User: Which surface of the retrotransposon gag domain-containing protein from Austropuccinia psidii MF-1 does this 94-residue minibinder cover?

Target: MKAPECLDGTQPFKVRNFIQSCQLIFHNDPEKFSQDRNKVLYATSFLIDRTAKWIEPYLSNLTNQDPNYLLNSWKLFQSQLSTSFGDPNEVRKAEEELDSLRMEEGGHVSLYISFFRSLVS

Starting binder: SEIEIRKKILSEIKKELDLFEELDDYSSLANKLFLLVAIRQIIKKLLPKEIYEKNKSEIKAIFLAWILYFKNGGKLDKEELFEDFENLLKKILN

The two are predicted to dock like this:
């Protein structure tokens, strides 16, 4: 599996590709990446320049075991990387997609799933 | 009791996870997003308004993290999803 390209934080469109590459690598080696901390530390090894400066304060406290600490949650890490260095339109679109998915009282989930599929494709 | 509210919310989330099935690529993403909608509706229904509004940004942050994860090709791990919401609820409901 090819390692992700290093991420310097100057090109927001590369953030999604970086996260997708990481997630493919984690999927293909689940024993190595059984814990989120290993996932996050792997990804931090490819951060340079602006993104390296961003993660540096967290790397200074490697003993923190709080599940909400950035190094201990892949979901939190990739979300904060996206909001800090990623394309703000993609983040806004993701929030709008979640908000547009509603089930009215008495409604049918299948109708909303069909509508959503037409928007995604 | 906040502990009872937390347990009830987690029980309802567990029911949704137990019934969840992945089907195909398009269904799978859409179904995962509707799972997140169902969880959001459970929280909004059962969490007291004052606690929801006080913690609105943190609640939104966990949903954003999961939607971005799924949109980036992430696979659902039901235990991770449940644990993330359990940890959130333990933080905002003592």
């Amino acid at each position: 599996m090819k390692a992700p390209e290093c991420l310097d934080g100057t090109q927001p469109f590369k953030v999604r590709n970086f996260i997708q590459s990481c997630q493919l690598i984690f999927h293909n080696d689940p024993e190595k990446f059984s814990q989120d901390r290993n996932k996050v530390l792997y990804a931090t090894s490819f951060l340079i320049d602006r993104t390296a400066k961003w993660i540096e304060p967290y790397l200074s406290n490697l003993t923190n075991q709080d599940p909400n600490y950035l190094l201990n949650s892949w979901k939190l890490f990739q979300s904060q990387l996206s909001t800090s260095f990623g394309d703000p339109n993609e983040v806004r679109k993701a929030e709008e997609e979640l908000d547009s998915l509603r089930m009215e009282e008495g409604g049918h989930v299948s109708l909303y799933i069909s509508f959503f599929r037409s928007l995604v494709s | 009791s906040e502990i009872e509210i937390r347990k009830k919310i987690l029980s309802e989330i567990k029911k949704e996870l137990d019934l969840f099935e992945e089907l195909d690529d398009y269904s799978s993403l859409a179904n995962k997003l509707f799972l997140l909608v169902a969880i959001r509706q459970i929280i909004k229904k059962l969490l007291p308004k004052e606690i929801y509004e006080k913690n609105k940004s943190e609640i939104k942050a966990i949903f954003l993290a999961w939607i971005l994860y799924f949109k980036n090709g992430g696979k659902l791990d039901k235990e991770e999803l449940f644990e993330d919401f359990e940890n959130l609820l333990k933080k905002i409901l003592n």

Reply: It covers a mostly helical surface, including the target's Arg16 to His27, Trp74 to Ser79, and Val91 to Leu101, where nonpolar side chains lie among acidic ones. The binder's third helix makes most of the contacts. All structures and outcomes here are computed predictions, unverified by experiment.

User: Call the best binder so far the parent sequence. Does Ser27Asp+Leu29Glu+Asn72Gly outperform it?

Reply: No, they are predicted to perform about alike, so the parent stays. Gly72 keeps the backbone hydrogen bond to target Gln23 but loses asparagine's packing on target Ile19 and Gln20. Asp27 makes no lasting contact, and Glu29 approaches the like-charged target Glu97. The binder shifts, and new hydrogen bonds from its Glu16 to target Val109 and Ser110 may compensate.

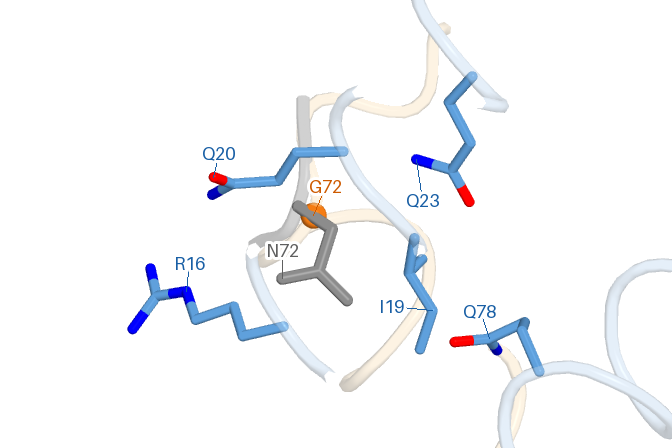
Asn72Gly near target Ile19, Gln20 and Gln23, with the old side chain gray, the new orange and target residues blue. Here and below, any dashes link polar atoms that lie close in one sampled model; the text goes by what most predictions agree on, which may be fewer bonds.

User: Is Ala30Leu+Arg40Ser+Leu64Phe worth synthesizing for tighter binding?

Reply: No, it is predicted to bind worse, with no reliable placement on the target. Serine cannot reproduce Arg40's salt bridge to target Asp99, and phenylalanine may crowd the spot where Leu64 rests on target Val91 and Glu95. Ala30 has no steady contact to lose.

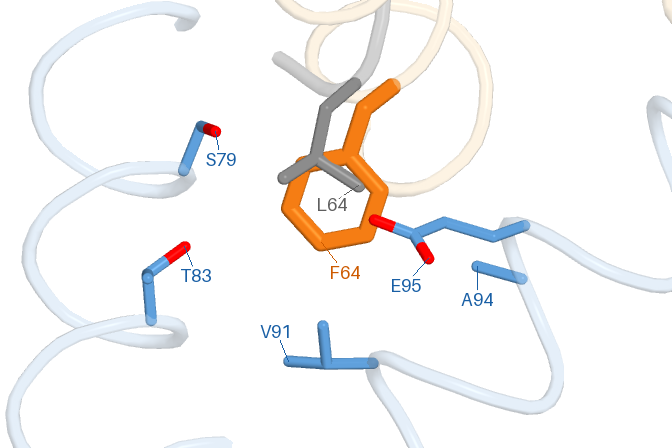
Leu64Phe beside target Val91, Ala94 and Glu95.

User: Is Asp24Ile+Glu80Leu expected to keep, gain or lose binding?

Reply: It is expected to lose binding, and its position is uncertain. Asp24 sits in a loop without steady target contact. Glu80, in the fourth helix, lies near the like-charged target Asp36 but pairs with target Lys75. Leucine would remove both interactions and put a greasy group among charges.

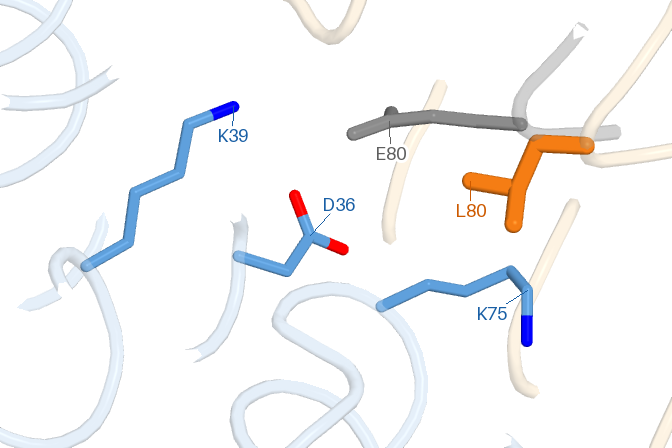
Glu80Leu beside target Asp36, Lys39 and Lys75.

User: Is binding lower or higher after Asn31Asp+Tyr69Asn+Glu80Ser?

Reply: Neither; the prediction is essentially the same, and the parent stays. Asn69 trades tyrosine's contacts with target Gln23, Trp74 and Lys75 for a hydrogen bond to target Gln78. Asp31 grazes target Phe116, and Ser80 loses contact. In the shifted complex, binder Asp84 pairs with target Lys75, suggesting that Glu80's salt bridge is replaceable.

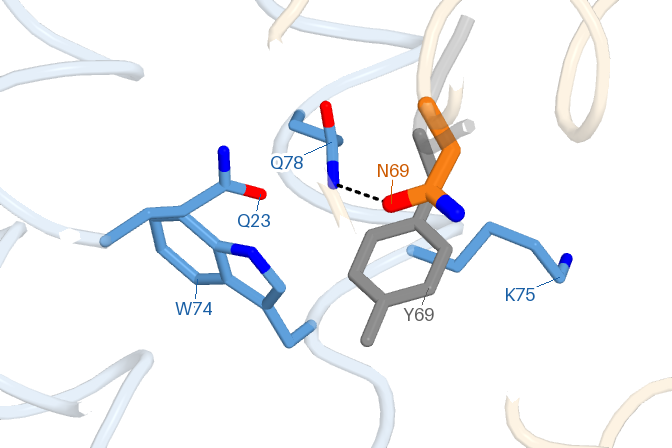
Tyr69Asn among target Gln23, Trp74, Lys75 and Gln78.

User: Does Ser27Asn+Leu29Met+Leu68Glu make this a better binder?

Reply: No, the prediction is a worse one, with no dependable binding arrangement. Of these positions, only Leu68 steadily touches the target, at Ser79. A charge there may be costly to shield from water, though the edits are not separated.

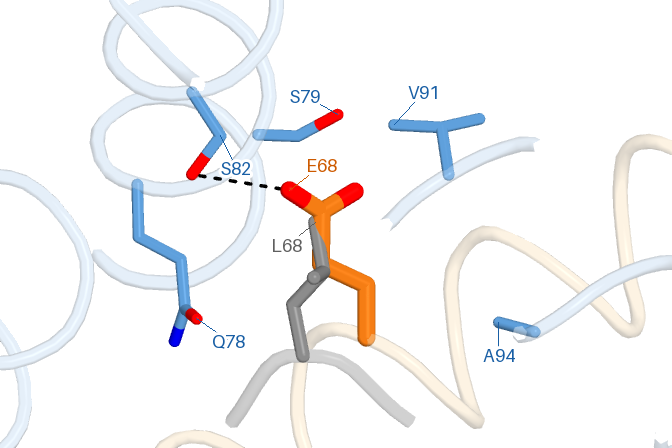
Leu68Glu near target Gln78, Ser79 and Ser82.

User: Is Ser27Glu+Ala65Thr+Leu68Glu a gain or a loss?

Reply: A predicted loss, again without a trustworthy complex. Ala65 lies against target Lys75 while its backbone hydrogen-bonds to target Gln78, so branched threonine may not fit. Glu68 also recurs, which adds suspicion without proving it responsible.

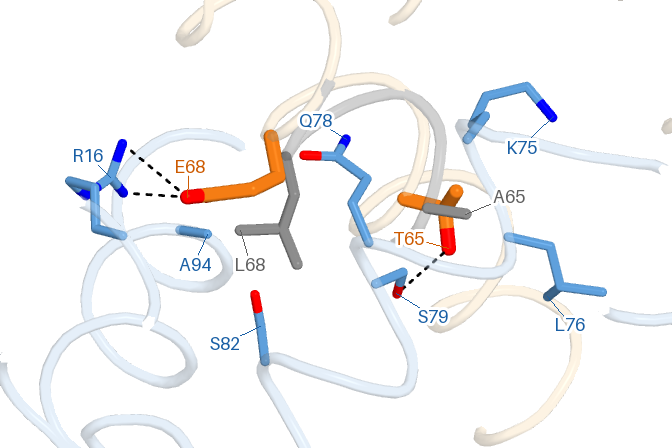
Ala65Thr and Leu68Glu near target Lys75, Gln78 and Ser79.

User: Does Ser27Asp+Trp66Tyr+Asn72Gln outperform the parent sequence?

Reply: No, it is predicted to underperform and finds no convincing placement. Tyrosine replaces the ring lying on target Lys75, while glutamine lengthens the side chain against target Ile19 and Gln20. Since the Gly72 design holds its own, extra length may matter more than lost packing.

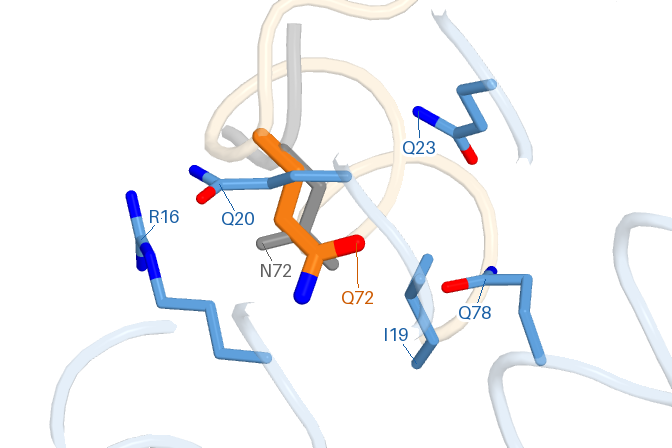
Asn72Gln, overlaid on the parent's pose, near target Ile19, Gln20 and Gln23.

User: Is Ala30His+Phe63Pro+Leu68Thr worth making?

Reply: No, the model expects worse binding and cannot place it confidently. Neither Ala30 nor Phe63 steadily touches the target, but proline lacks a backbone amide hydrogen and could disrupt the third helix. Threonine also shortens the side chain facing target Ser79.

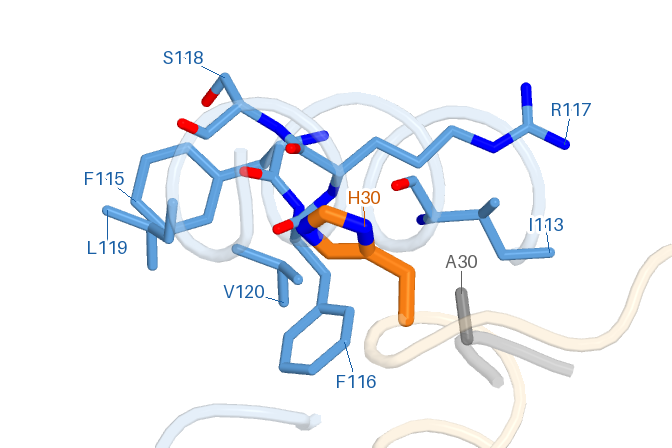
Ala30His, overlaid on the parent's pose, near target Phe115, Phe116 and Arg117.

User: Should Leu64Val+Asn87Ala keep, gain or lose binding?

Reply: It is predicted to lose binding, with its placement unresolved. Valine has less reach than the leucine lying on target Val91 and Glu95, and favors helices less. Asn87 only brushes target Pro67, making position 64 the likelier cause.

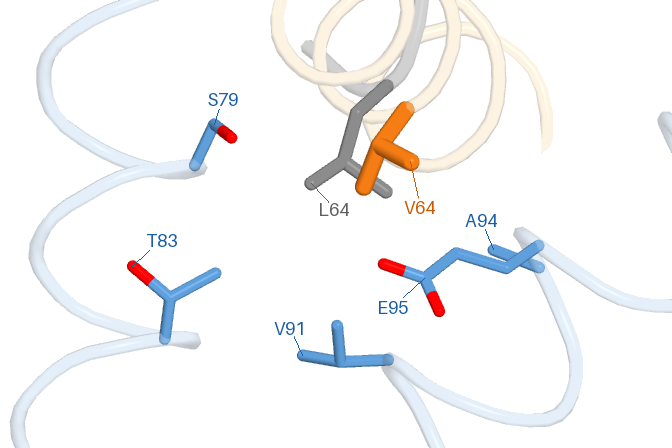
Leu64Val beside target Val91, Ala94 and Glu95.

User: Is binding lower or higher after Trp66Gln+Ile67Leu+Leu68Gln?

Reply: Much higher in the prediction, and this design becomes the parent sequence. Gln66 and Gln68 preserve the packing on target Lys75 and Ser79, respectively, and each adds a hydrogen bond to its partner. Leu67 covers target Ala94 and Leu98, as isoleucine does.

The binder also shifts: its Arg40 bonds to the backbone of target Leu101, its Leu64 reaches target Ala94, and its Ala65 meets target Leu76. Neutral amides plausibly suit these polar partners, but the credit belongs to the edits together.

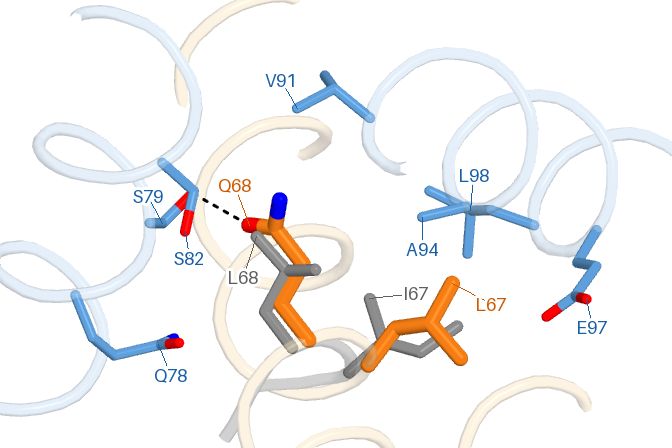
Leu68Gln and Ile67Leu near target Ser79, Ala94 and Leu98.

User: Does Glu22Arg+Leu23Trp+Glu80Trp make a better binder?

Reply: No, a far worse one is predicted, with no credible complex. Glu80 now pairs with target Lys39 and Lys75, which bulky tryptophan cannot do. In the binder's loop, Leu23 has no lasting contact, while Glu22 skims target Arg117, where arginine could be repelled.

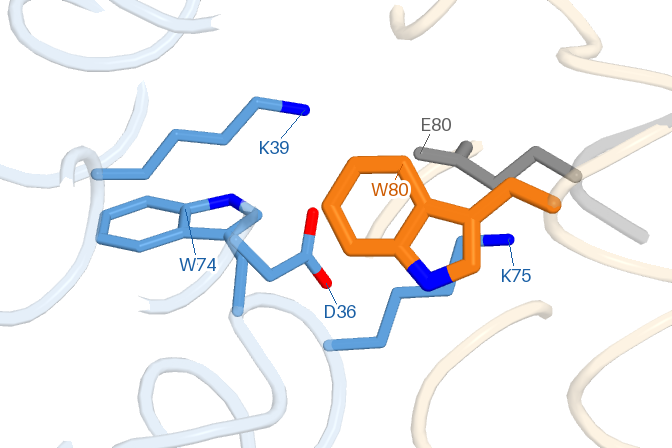
Glu80Trp, overlaid on the parent's pose, near target Asp36, Lys39 and Lys75.

User: Is Asn31Ile+Phe63Trp+Gln66Trp a gain or a loss?

Reply: A large predicted loss. Trp66 still lies on target Lys75 but forfeits the hydrogen bond. Trp63 touches target Leu98, as Phe63 now does, and position 31 stays out of contact. The binder also loses Arg40's bond to target Leu101, Leu64's packing on target Ala94 and Asp84's salt bridge to target Lys75. This supports glutamine at 66, although Trp63 could share the blame.

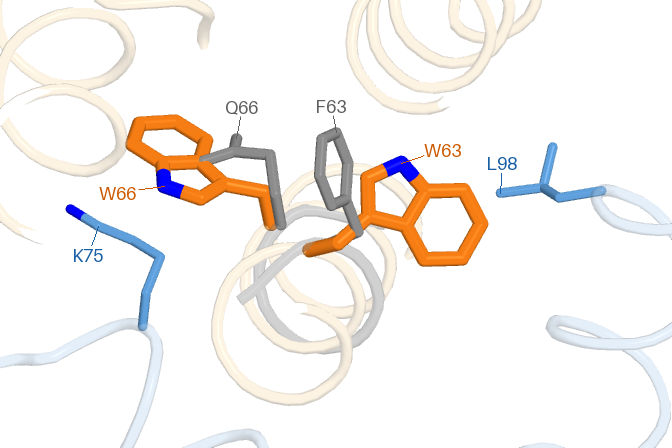
Gln66Trp and Phe63Trp with target Lys75 and Leu98.

User: Does Leu33Gly+Phe34Asn+Glu58Lys outperform the parent sequence?

Reply: Yes, it is predicted to outperform it and becomes the new parent. Gly33 retains only a faint contact with target Leu101. Asn34 settles against target Leu111, whereas phenylalanine merely grazes target Val109. Lys58 drops a slight contact with target Asn68. Elsewhere, binder Lys91 pairs with target Asp66, while binder Leu67 leaves target Ala94. Smaller side chains may ease the second helix's fit, but the contacts explain the gain only partly.

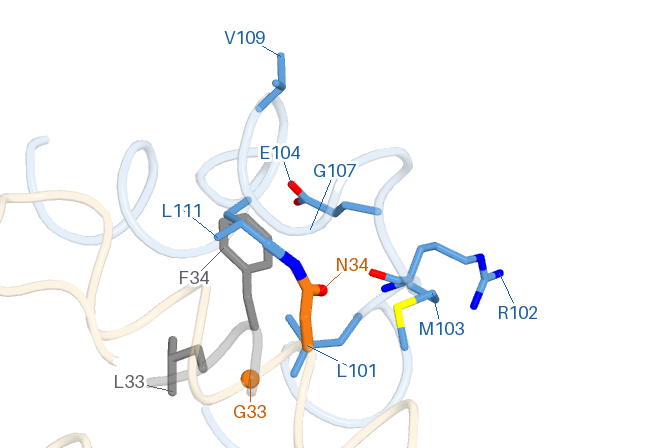
Phe34Asn and Leu33Gly near target Leu101, Val109 and Leu111.

User: Is Ala30Val+Leu64Val+Gln66Glu worth synthesizing?

Reply: No, predicted binding is worse, even though Glu66 forms a salt bridge with target Lys75 and Val30 packs on target Phe116. Val64 keeps target Glu95 but exchanges target Ala94 for Leu98. Both Val64 designs fall behind, hinting that leucine's shape fits better.

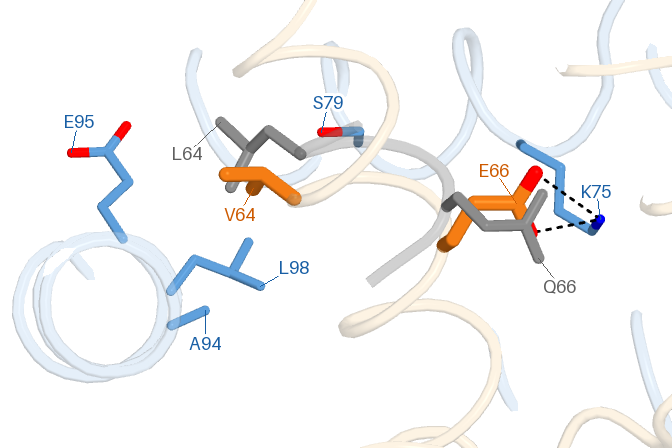
Leu64Val and Gln66Glu near target Lys75, Ala94, Glu95 and Leu98.

User: Is Asn34Leu+Asn72Gln expected to keep, gain or lose binding?

Reply: It is expected to lose a great deal, and no arrangement is dependable. Asn72 now hydrogen-bonds to target Arg16 and Gln78 besides its earlier contacts, and a longer amide may overshoot those partners. That fits both Gln72 designs, although replacing Asn34 against target Leu111 may also hurt.

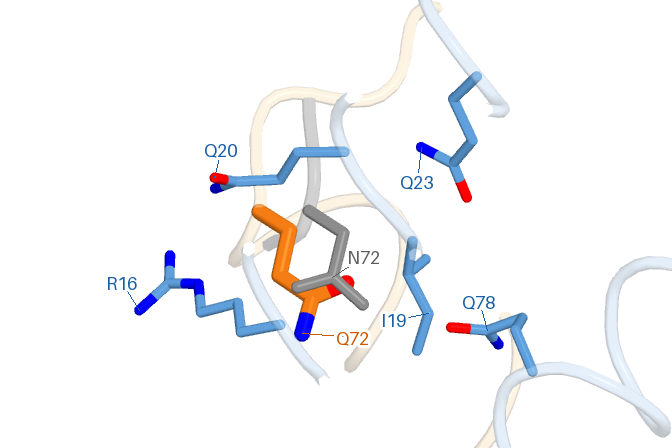
Asn72Gln, overlaid on the parent's pose, near target Arg16, Gln23 and Gln78.

User: Is binding lower or higher after Leu23Lys+Leu81Phe?

Reply: Higher, by prediction, so this becomes the parent sequence. Position 23 has no steady contact before or after, and Phe81, like leucine, only skims target Lys75. Binder Lys60 gains a salt bridge to target Asp99, but the edited residues' contacts do not explain the improvement.

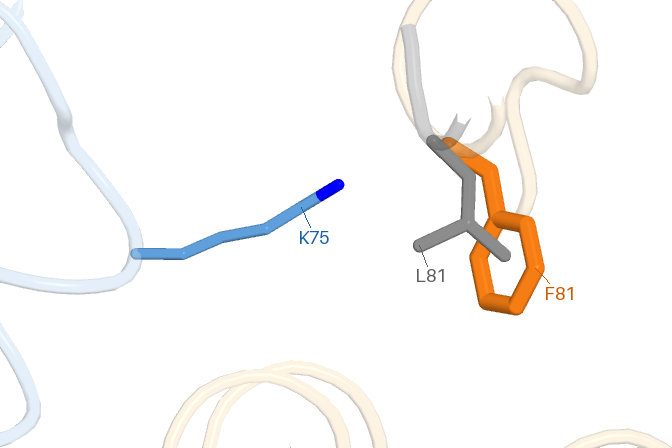
Leu81Phe beside target Lys75.

User: Does Leu67Phe+Phe81Val make a better binder?

Reply: No, it is predicted to be about the same, so the parent stays. Leu67 again covers target Ala94 and Leu98 in the parent; phenylalanine adds target Glu97, while Val81 still grazes target Lys75. The binder shifts, losing Lys60's salt bridge and Phe63's packing on target Leu98, which may cancel any benefit.

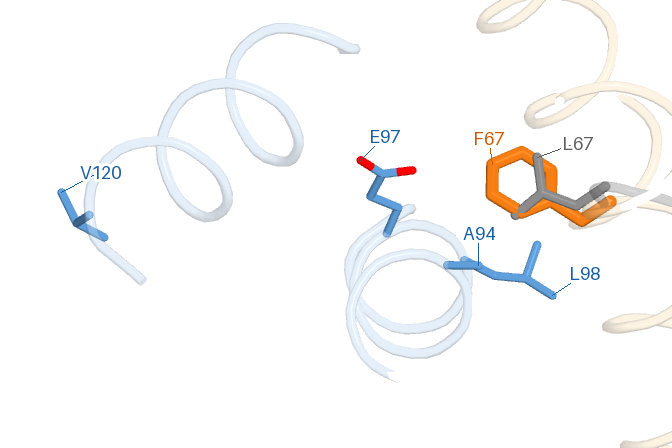
Leu67Phe against target Ala94, Glu97 and Leu98.

User: Is Leu67Ile+Gln68Glu a gain or a loss?

Reply: A large predicted loss. Glu68 keeps the hydrogen bond to target Ser79, but Ile67 retains only target Leu98. Binder Lys71 also leaves target Ala94, and Lys60's salt bridge disappears, despite added contacts from the second helix. Every Glu68 design does worse, suggesting that this spot disfavors negative charge, though isoleucine may contribute.

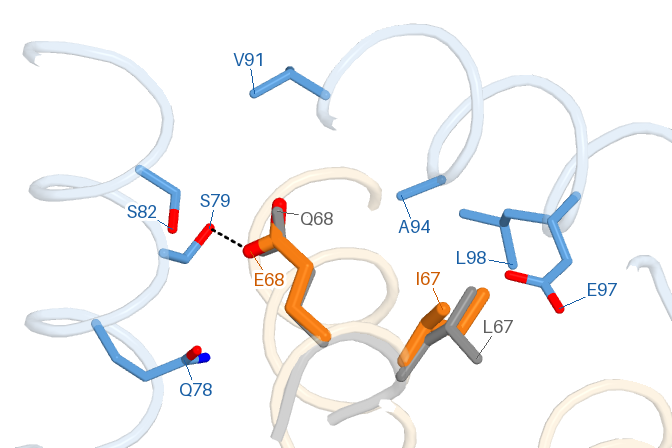
Gln68Glu and Leu67Ile near target Ser79, Ala94 and Leu98.

User: Which design is best overall?

Reply: The one carrying Trp66Gln+Ile67Leu+Leu68Gln, Leu33Gly+Phe34Asn+Glu58Lys and Leu23Lys+Leu81Phe. It is predicted to bind far better than the start, with a confidently modelled interface.

Final binder: SEIEIRKKILSEIKKELDLFEEKDDYSSLANKGNLLVAIRQIIKKLLPKEIYEKNKSKIKAIFLAQLQYFKNGGKLDKEEFFEDFENLLKKILN

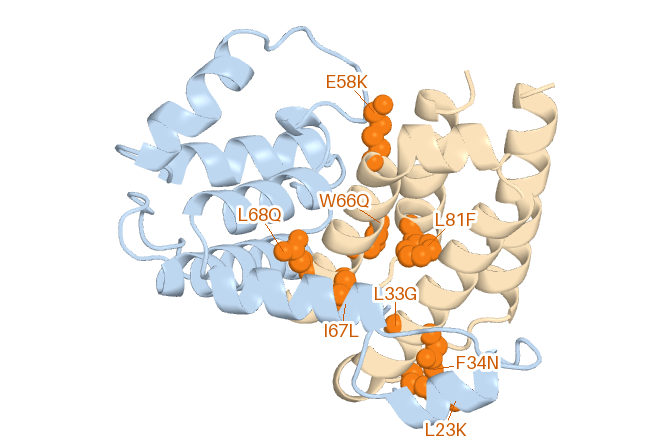
The final complex, with the target pale blue, the binder pale orange and changed side chains as orange spheres.

User: What does this target want from a binder?

Reply: The predictions favor an intact third helix carrying most of the interface. Its Phe63, Leu64 and Leu67 supply nonpolar packing on target Ala94, Glu95 and Leu98, and small Ala65 lies against target Lys75 and Leu76. Neutral Gln66 and Gln68 hydrogen-bond to target Lys75 and Ser79, while short Asn72 reaches target Arg16 and Gln78. Binder Tyr69 covers target Gln23 and Trp74 but appears replaceable.

Around that helix, the favored design pairs opposite charges: binder Lys60, Lys71 and Lys91 with target Asp99, Glu97 and Asp66, and binder Glu80 and Asp84 with target Lys39 and Lys75, respectively.

The predictions lean against glutamate at binder position 68, glutamine at 72, valine or phenylalanine at 64, tryptophan at 66, large nonpolar residues at 80 and proline in the third helix. Each appears only alongside other edits, so these preferences remain inferences.